Researcher: The target is a peptidase inhibitor family I36 protein from Streptomyces: MSILKRYASLAATALALLTVGLAGPASADTAQTSAAFDRQARAAGLSRDEADALQAKVDRYLSRQDGRQVSANEIVLADGAKLTVTVPGERYVREMSTSAAGRAAAQWECDYTYFCMFRQTLGMGDRLALYHCQDHALQNWAGEGSYYNNQTPGTRAVFKNQNRNVIHTTLGAPFSVASYDWTPVWFVRPC

The starting minibinder is: MEMTIEEYQARLEKVQYYVEKTGDLEAALAALRKIERRAEAAGEKNRGMLFIVRMFIANYERQLQ

Folding the sequences together gives this model.
Amino acid sequence: MSILKRYASLAATALALLTVGLAGPASADTAQTSAAFDRQARAAGLSRDEADALQAKVDRYLSRQDGRQVSANEIVLADGAKLTVTVPGERYVREMSTSAAGRAAAQWECDYTYFCMFRQTLGMGDRLALYHCQDHALQNWAGEGSYYNNQTPGTRAVFKNQNRNVIHTTLGAPFSVASYDWTPVWFVRPC
Amino acid sequence: MEMTIEEYQARLEKVQYYVEKTGDLEAALAALRKIERRAEAAGEKNRGMLFIVRMFIANYERQLQ
Repeated sequence: MSILKRYASLAATALALLTVGLAGPASADTAQTSAAFDRQARAAGLSRDEADALQAKVDRYLSRQDGRQVSANEIVLADGAKLTVTVPGERYVREMSTSAAGRAAAQWECDYTYFCMFRQTLGMGDRLALYHCQDHALQNWAGEGSYYNNQTPGTRAVFKNQNRNVIHTTLGAPFSVASYDWTPVWFVRPC
Repeated sequence: MEMTIEEYQARLEKVQYYVEKTGDLEAALAALRKIERRAEAAGEKNRGMLFIVRMFIANYERQLQ
């Protein structure tokens, strides 16, 4: 029996530990980002279960379309559109990237210069905010929703079907529509 | 007595058309405040429409300043 083979086995084990360490940084970066969003949700007053449910909803969006999560409840899509996700059980979106003390969930939240569309009627549900004057393809937007055109005064948005034919032109900003069927709408151009 | 979402929406569209044609924000605000009072009187059922009407009021008030 060779003493050198026993030492070689121990050296190989040490090298295996070093390779495990190199893989950890990428996993740690992902875990740190998720932990930061969880802390943000918890600081906004969500319970652990609510924060987990919110993240699951965000993950469902990211599984269907290209985008980057930028806060506990916000996704920037590849075309630059901003998707804000409601906390499960809440009717309206709220801001989570700032202190929650001054920013409660608010109906119809839409920053000036944006065209905002909502998954549900009356400004309820997840919000998609559009700024860039281009066709934005909609992914899985169906059923009765709503919109708030808060673009510069007089600016209109154009809705297009699957063939890019115009099917609706909004009234000039600012203007809200409490009920609109998103089902035939495949593209929105906020200009 | 109580207006539907569709009836509120139609009234808001008429106010918007009036503003687009005339630029008369003061008359538009007076009309919106009447709609606001009706939505307030209807209570929780119309809370969503009340918020919309108040957004229009705030937006038009800002334009007058």

Modeller: Every structure and outcome here is a computed prediction, not a laboratory measurement.

Researcher: The first mutant changes the binder's glutamine 16 to serine in helix 1, with glycine 48 to tyrosine and phenylalanine 51 to methionine in helix 3. What happens?

Modeller: The starting binder has no reliable placement, so the old residues have no known partners. The mutant is level by the score and just as unsettled. The start remains the current lead.

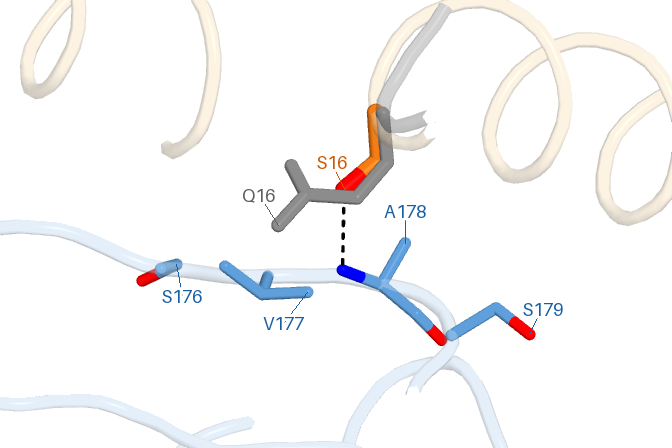
Glutamine 16 to serine near the target's Ser176 to Ser179, with the old binder overlaid on the new pose, the old side chain gray, the new orange and target residues blue. Each close-up shows one of several predicted models, with close polar atoms joined by dashes; a bond that most other predictions lack is treated as absent in the text.

Researcher: What about glutamate 20 to arginine in helix 1, with methionine 55 to phenylalanine and asparagine 59 to serine in helix 3?

Modeller: Again, their original partners are unknown. This mutant is inferior by the score and is dropped. With no dependable pose, contacts cannot explain why.

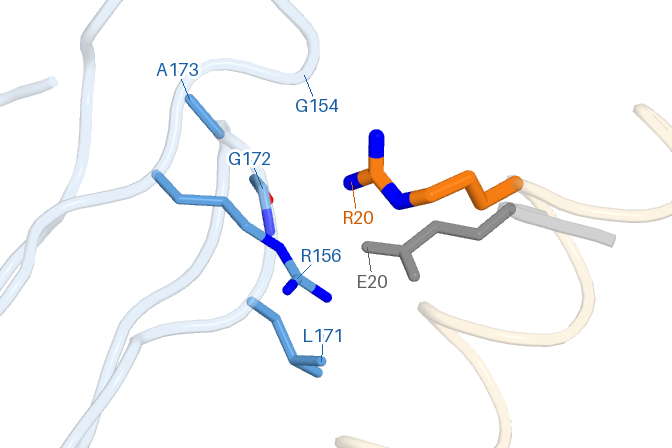
Glutamate 20 to arginine, with the target's Arg156, Leu171 and Gly172.

Researcher: And phenylalanine 51 to valine, phenylalanine 56 to histidine and glutamine 63 to arginine, all in helix 3?

Modeller: None has an established contact beforehand. Together the replacements are predicted to stabilize the complex, making this the current lead. A defined pose appears: Val51 rests against the target's Trp108, while His56 meets its Phe175 and hydrogen-bonds to its Ser176. Arg63 finds no consistent partner. Histidine offers both a ring and polar nitrogens, which may suit that mixed surface, but no single replacement can take the credit.

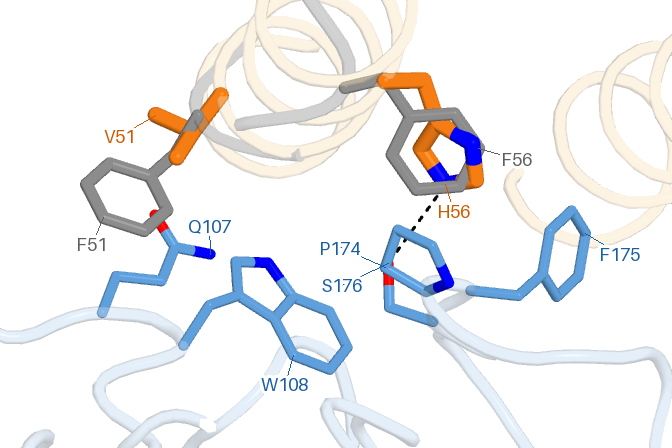
Phenylalanine 56 to histidine and phenylalanine 51 to valine, with the target's Trp108, Phe175 and Ser176.

Researcher: Next come glutamate 20 to proline, isoleucine 52 to proline and methionine 55 to histidine. What do they disturb?

Modeller: Glu20 forms a salt bridge with the target's Arg156 and a hydrogen bond to its Gly172 backbone. Ile52 and Met55 lie against the target's Trp108, also reaching Ser176 and Tyr148 respectively. The mutant is far inferior by the score, and its placement becomes uncertain. Prolines probably disrupt both helices, though the three effects cannot be separated.

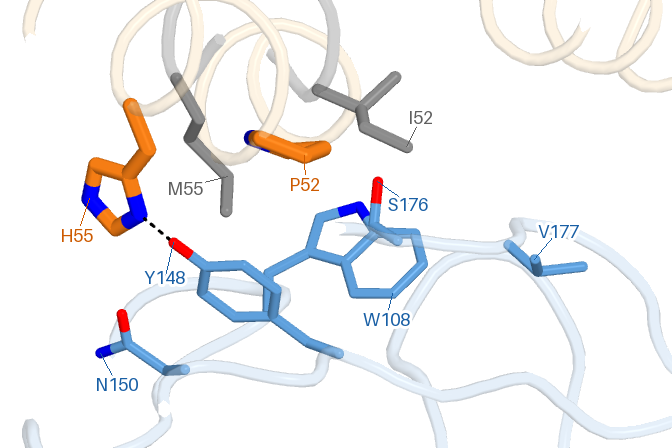
Methionine 55 to histidine and isoleucine 52 to proline, with the target's Trp108, Tyr148 and Ser176.

Researcher: How does glutamine 16 to isoleucine fare?

Modeller: Gln16 touches the target's Leu171 and Phe175 and hydrogen-bonds to its Gly172 backbone. The replacement is predicted to destabilize the complex greatly, leaving no trustworthy pose. A branched, nonpolar side chain may fit poorly beside that loop's polar backbone.

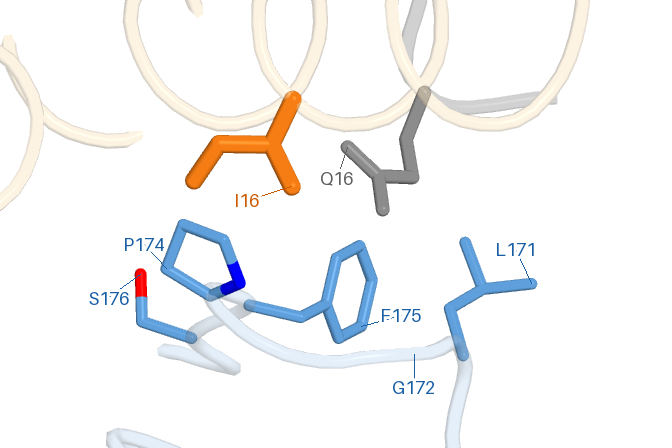
Glutamine 16 to isoleucine, with the target's Leu171, Gly172 and Phe175.

Researcher: Take glutamate 6 to lysine, glutamine 9 to leucine and glutamate 13 to tyrosine, along helix 1.

Modeller: Glu6 only grazes the target's Ser179. Gln9 contacts its Val177 and hydrogen-bonds to the backbone at Ser176 and Ala178, while Glu13 lies on its Leu171 and Phe175. The mutant is inferior by the score. The binder shifts: Leu9 meets the target's Ala178, Tyr13 moves to Val177 and bonds to the Ala178 backbone, and Lys6 has no lasting contact. Losing the Gln9 hydrogen bonds may contribute, but that replacement is not isolated.

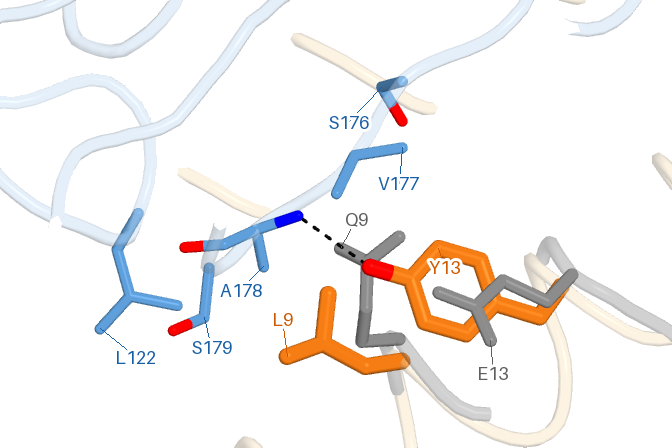
Glutamate 13 to tyrosine and glutamine 9 to leucine near the target's Ser176, Val177 and Ala178, with the old binder overlaid on the new pose.

Researcher: What about glutamate 13 to lysine alone?

Modeller: Starting again from Glu13 on the target's Leu171 and Phe175, this is predicted to destabilize the complex. Lys13 keeps both partners, but the binder's Gln9 loses its bond to the target's Ala178 backbone. A positive charge seems to offer this hydrophobic patch nothing.

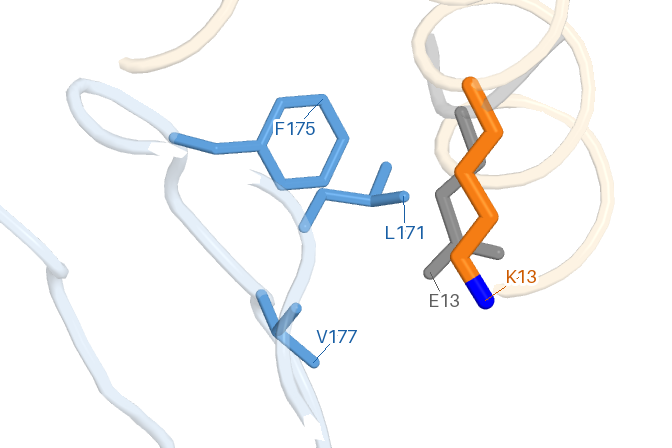
Glutamate 13 to lysine, with the target's Leu171, Phe175 and Val177.

Researcher: And glutamine 16 to glutamate, at the position touching the target's Leu171, Phe175 and Gly172?

Modeller: By the score it is about equal, so the current lead stays. Glu16 retains the Leu171 and Phe175 contacts. Both it and the binder's Glu20 lack their former bonds to Gly172, while helix 3 gains contacts with the target's Gln107 and Leu122. Set beside isoleucine, this suggests that a glutamine-like shape and polarity matter more than that particular hydrogen bond.

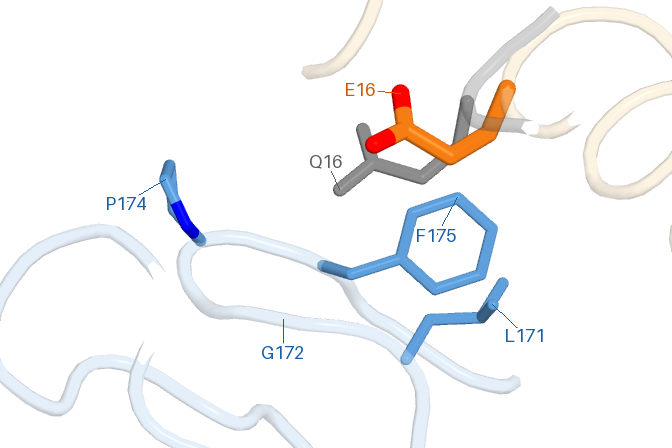
Glutamine 16 to glutamate, with the target's Leu171, Gly172 and Phe175.

Researcher: In helix 3, what does methionine 55 to arginine do?

Modeller: Met55 sits against the target's Trp108 and Tyr148. The mutant is inferior by the score and has no reliable placement. Arginine's broad tip may be awkward beside those rings, but there are no contacts to confirm it.

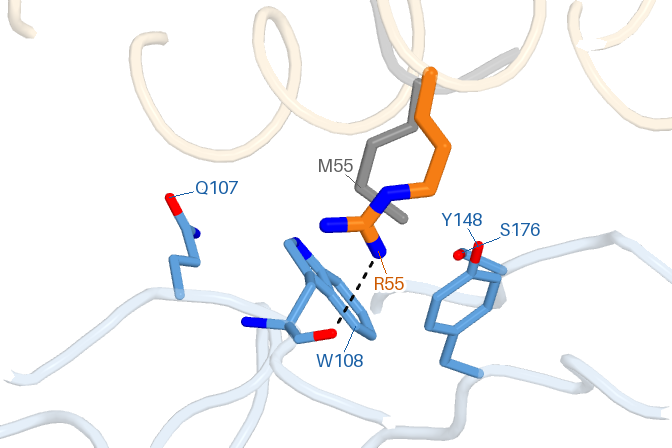
Methionine 55 to arginine, with the target's Trp108 and Tyr148.

Researcher: And leucine 12 to proline, within helix 1?

Modeller: Leu12 leans on the target's Phe175. The replacement is predicted to destabilize the complex severely, and the pose becomes doubtful. Proline lacks the backbone hydrogen a helix needs, so it probably distorts this one as well as removing a hydrophobic contact.

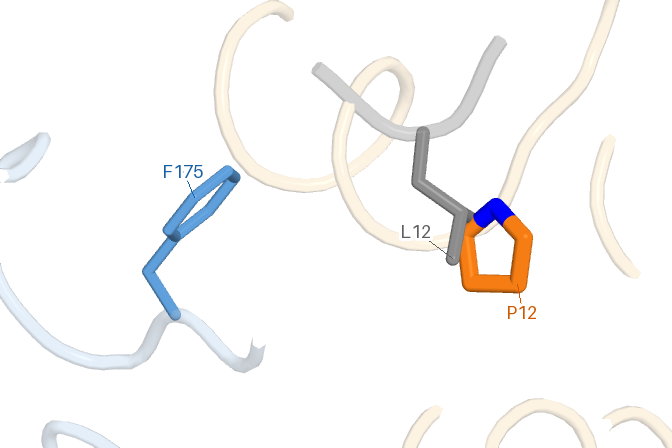
Leucine 12 to proline, with the target's Phe175.

Researcher: How about glycine 48 to phenylalanine?

Modeller: Gly48, in helix 3, merely brushes the target's Gln107, Trp108 and Leu122. Predicted stability is essentially unchanged, and the replacement is not kept. Phe48 reaches the target's Leu122 and Met124, so there appears to be room for a ring but little reward.

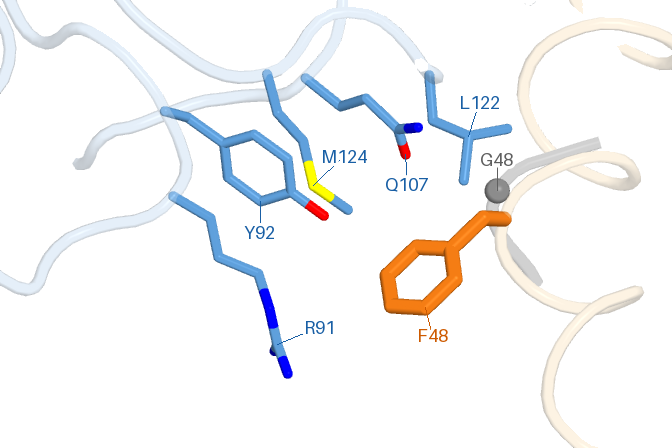
Glycine 48 to phenylalanine, with the target's Gln107, Leu122 and Met124.

Researcher: What happens with glutamate 13 to phenylalanine?

Modeller: Glu13 holds a charge against the target's nonpolar Leu171 and Phe175. This mutant is far superior by the score and becomes the current lead. Phe13 has the same partners, and an aromatic ring likely complements them much better. The binder's Ile52 also gains the target's Tyr148, and its His56 and Tyr60 reach the target's Pro174, although helix 1 gives up some contacts. The earlier tyrosine came with other replacements and a shifted pose, so it is not a clean comparison.

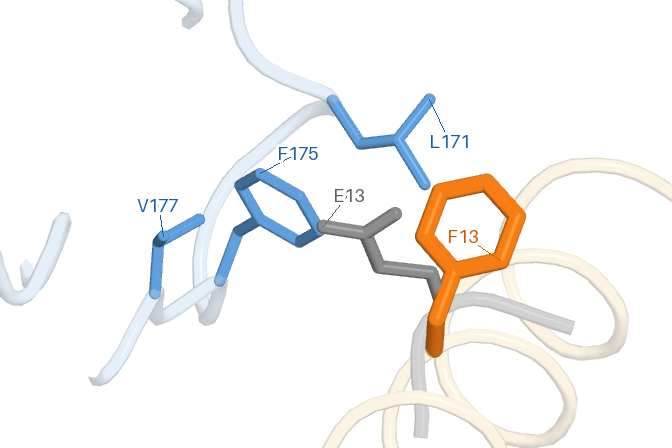
Glutamate 13 to phenylalanine, with the target's Leu171, Phe175 and Val177.

Researcher: From there, what about isoleucine 52 to serine?

Modeller: Ile52 nestles among the target's Trp108, Tyr148 and Ser176. The replacement is predicted to destabilize the complex. Ser52 keeps only Trp108, and helix 3 lets go of the target's Pro174 and Pro153. Serine is probably too small and polar to fill the space.

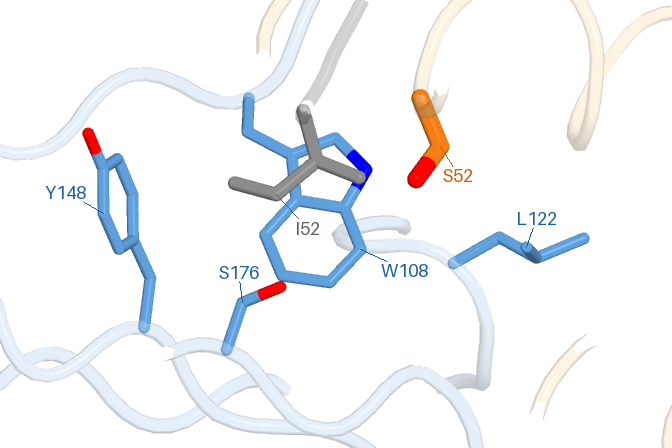
Isoleucine 52 to serine, with the target's Trp108, Tyr148 and Ser176.

Researcher: And methionine 55 to isoleucine, beside the target's Trp108 and Tyr148?

Modeller: It roughly ties by the score, leaving the current lead in place. Ile55 touches only Tyr148. New hydrogen bonds may compensate, from the binder's Asn59 to that tyrosine and from its Gln9 to the target's Ser176 backbone.

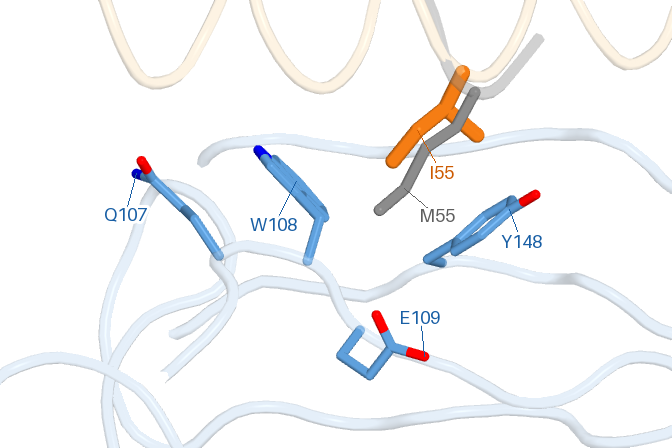
Methionine 55 to isoleucine, with the target's Trp108 and Tyr148.

Researcher: What does phenylalanine 13 to leucine do?

Modeller: Phe13 covers the target's Leu171 and Phe175. The mutant is far inferior by the score, with no dependable pose. Hydrophobicity alone seems insufficient, and the ring's reach and flat face may matter. Even glutamate and lysine keep a pose here, which the contacts do not explain.

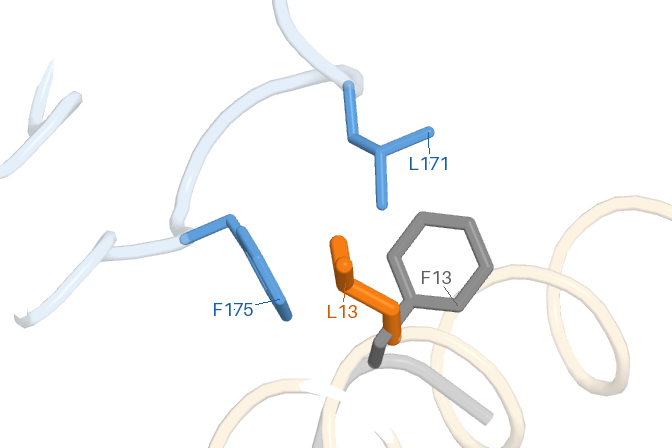
Phenylalanine 13 to leucine, with the target's Leu171 and Phe175.

Researcher: How does methionine 55 to phenylalanine fare by itself?

Modeller: Met55 spans the target's Trp108 and Tyr148, and replacing it this way is predicted to destabilize the complex greatly. Phe55 keeps only Tyr148. Isoleucine also loses Trp108 without penalty, so the ring's rigid bulk is the likelier problem.

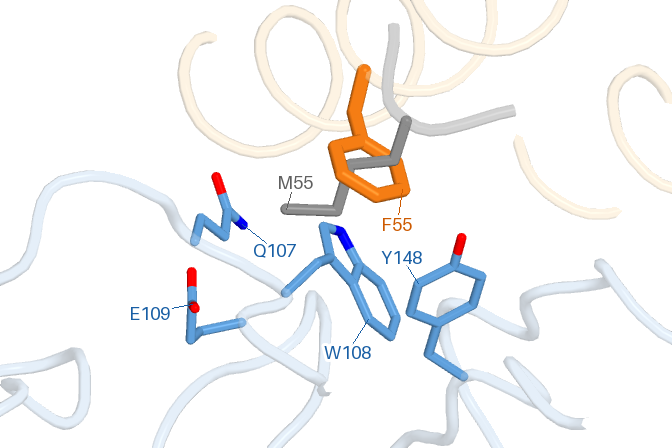
Methionine 55 to phenylalanine, with the target's Trp108 and Tyr148.

Researcher: And methionine 55 to lysine, against those same two rings?

Modeller: That mutant is superior by the score and becomes the current lead. Lys55 keeps both aromatic contacts and adds a salt bridge to the target's Glu109. Its slender chain plausibly stands in for methionine while carrying a charge to the acid. Arginine's result, though from an earlier lead, suggests that charge alone is not enough.

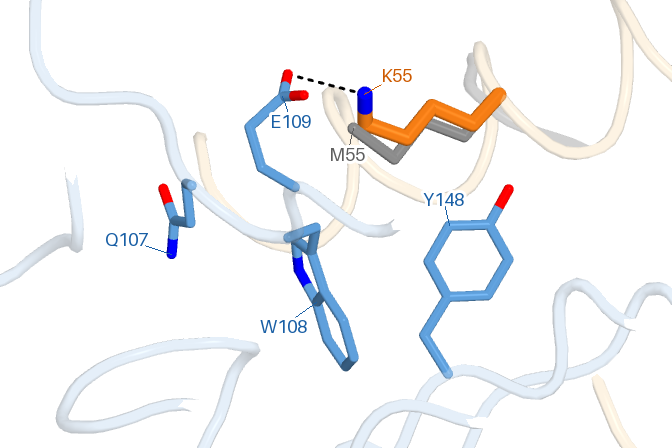
Methionine 55 to lysine, with the target's Trp108, Glu109 and Tyr148.

Researcher: Which design is best overall?

Modeller: That last mutant, far superior to the start by the score and with a confidently predicted interface. It carries Phe13, Val51, Lys55, His56 and Arg63: MEMTIEEYQARLFKVQYYVEKTGDLEAALAALRKIERRAEAAGEKNRGMLVIVRKHIANYERRLQ

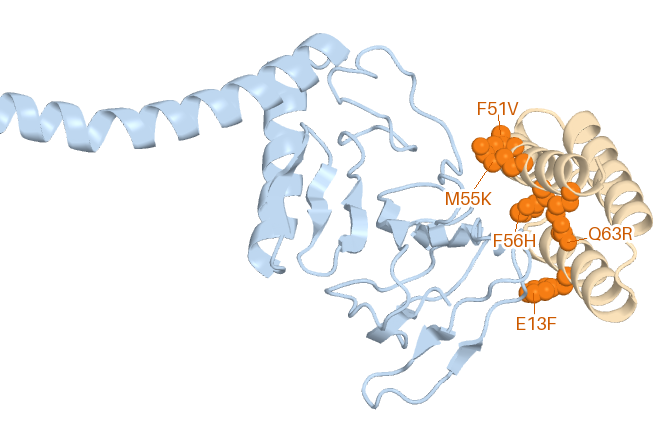
The whole final complex, with the target pale blue, the binder pale orange and side chains that differ from the start as orange spheres.

Researcher: So what does this target want from a binder?

Modeller: The predictions favor two intact helices. On helix 1, they favor phenylalanine at 13 against the target's Leu171 and Phe175, with Leu12 alongside and glutamine or glutamate at 16. The binder's Gln9 bonds to the target's backbone at Ser176 and Ala178, and its Glu20 pairs with the target's Arg156, though neither is tested alone.

On helix 3, they favor a substantial hydrophobic side chain at 52 and lysine at 55, both against the target's Trp108 and Tyr148, with the lysine reaching its Glu109. Val51, His56 and Arg63 are favored as a set, finally contacting the target's Trp108, Phe175 and Pro153 respectively.

They disfavor proline within the helices, leucine or lysine at 13, isoleucine at 16, serine at 52, and phenylalanine or arginine at 55. Extra bulk at 48 brings no predicted gain.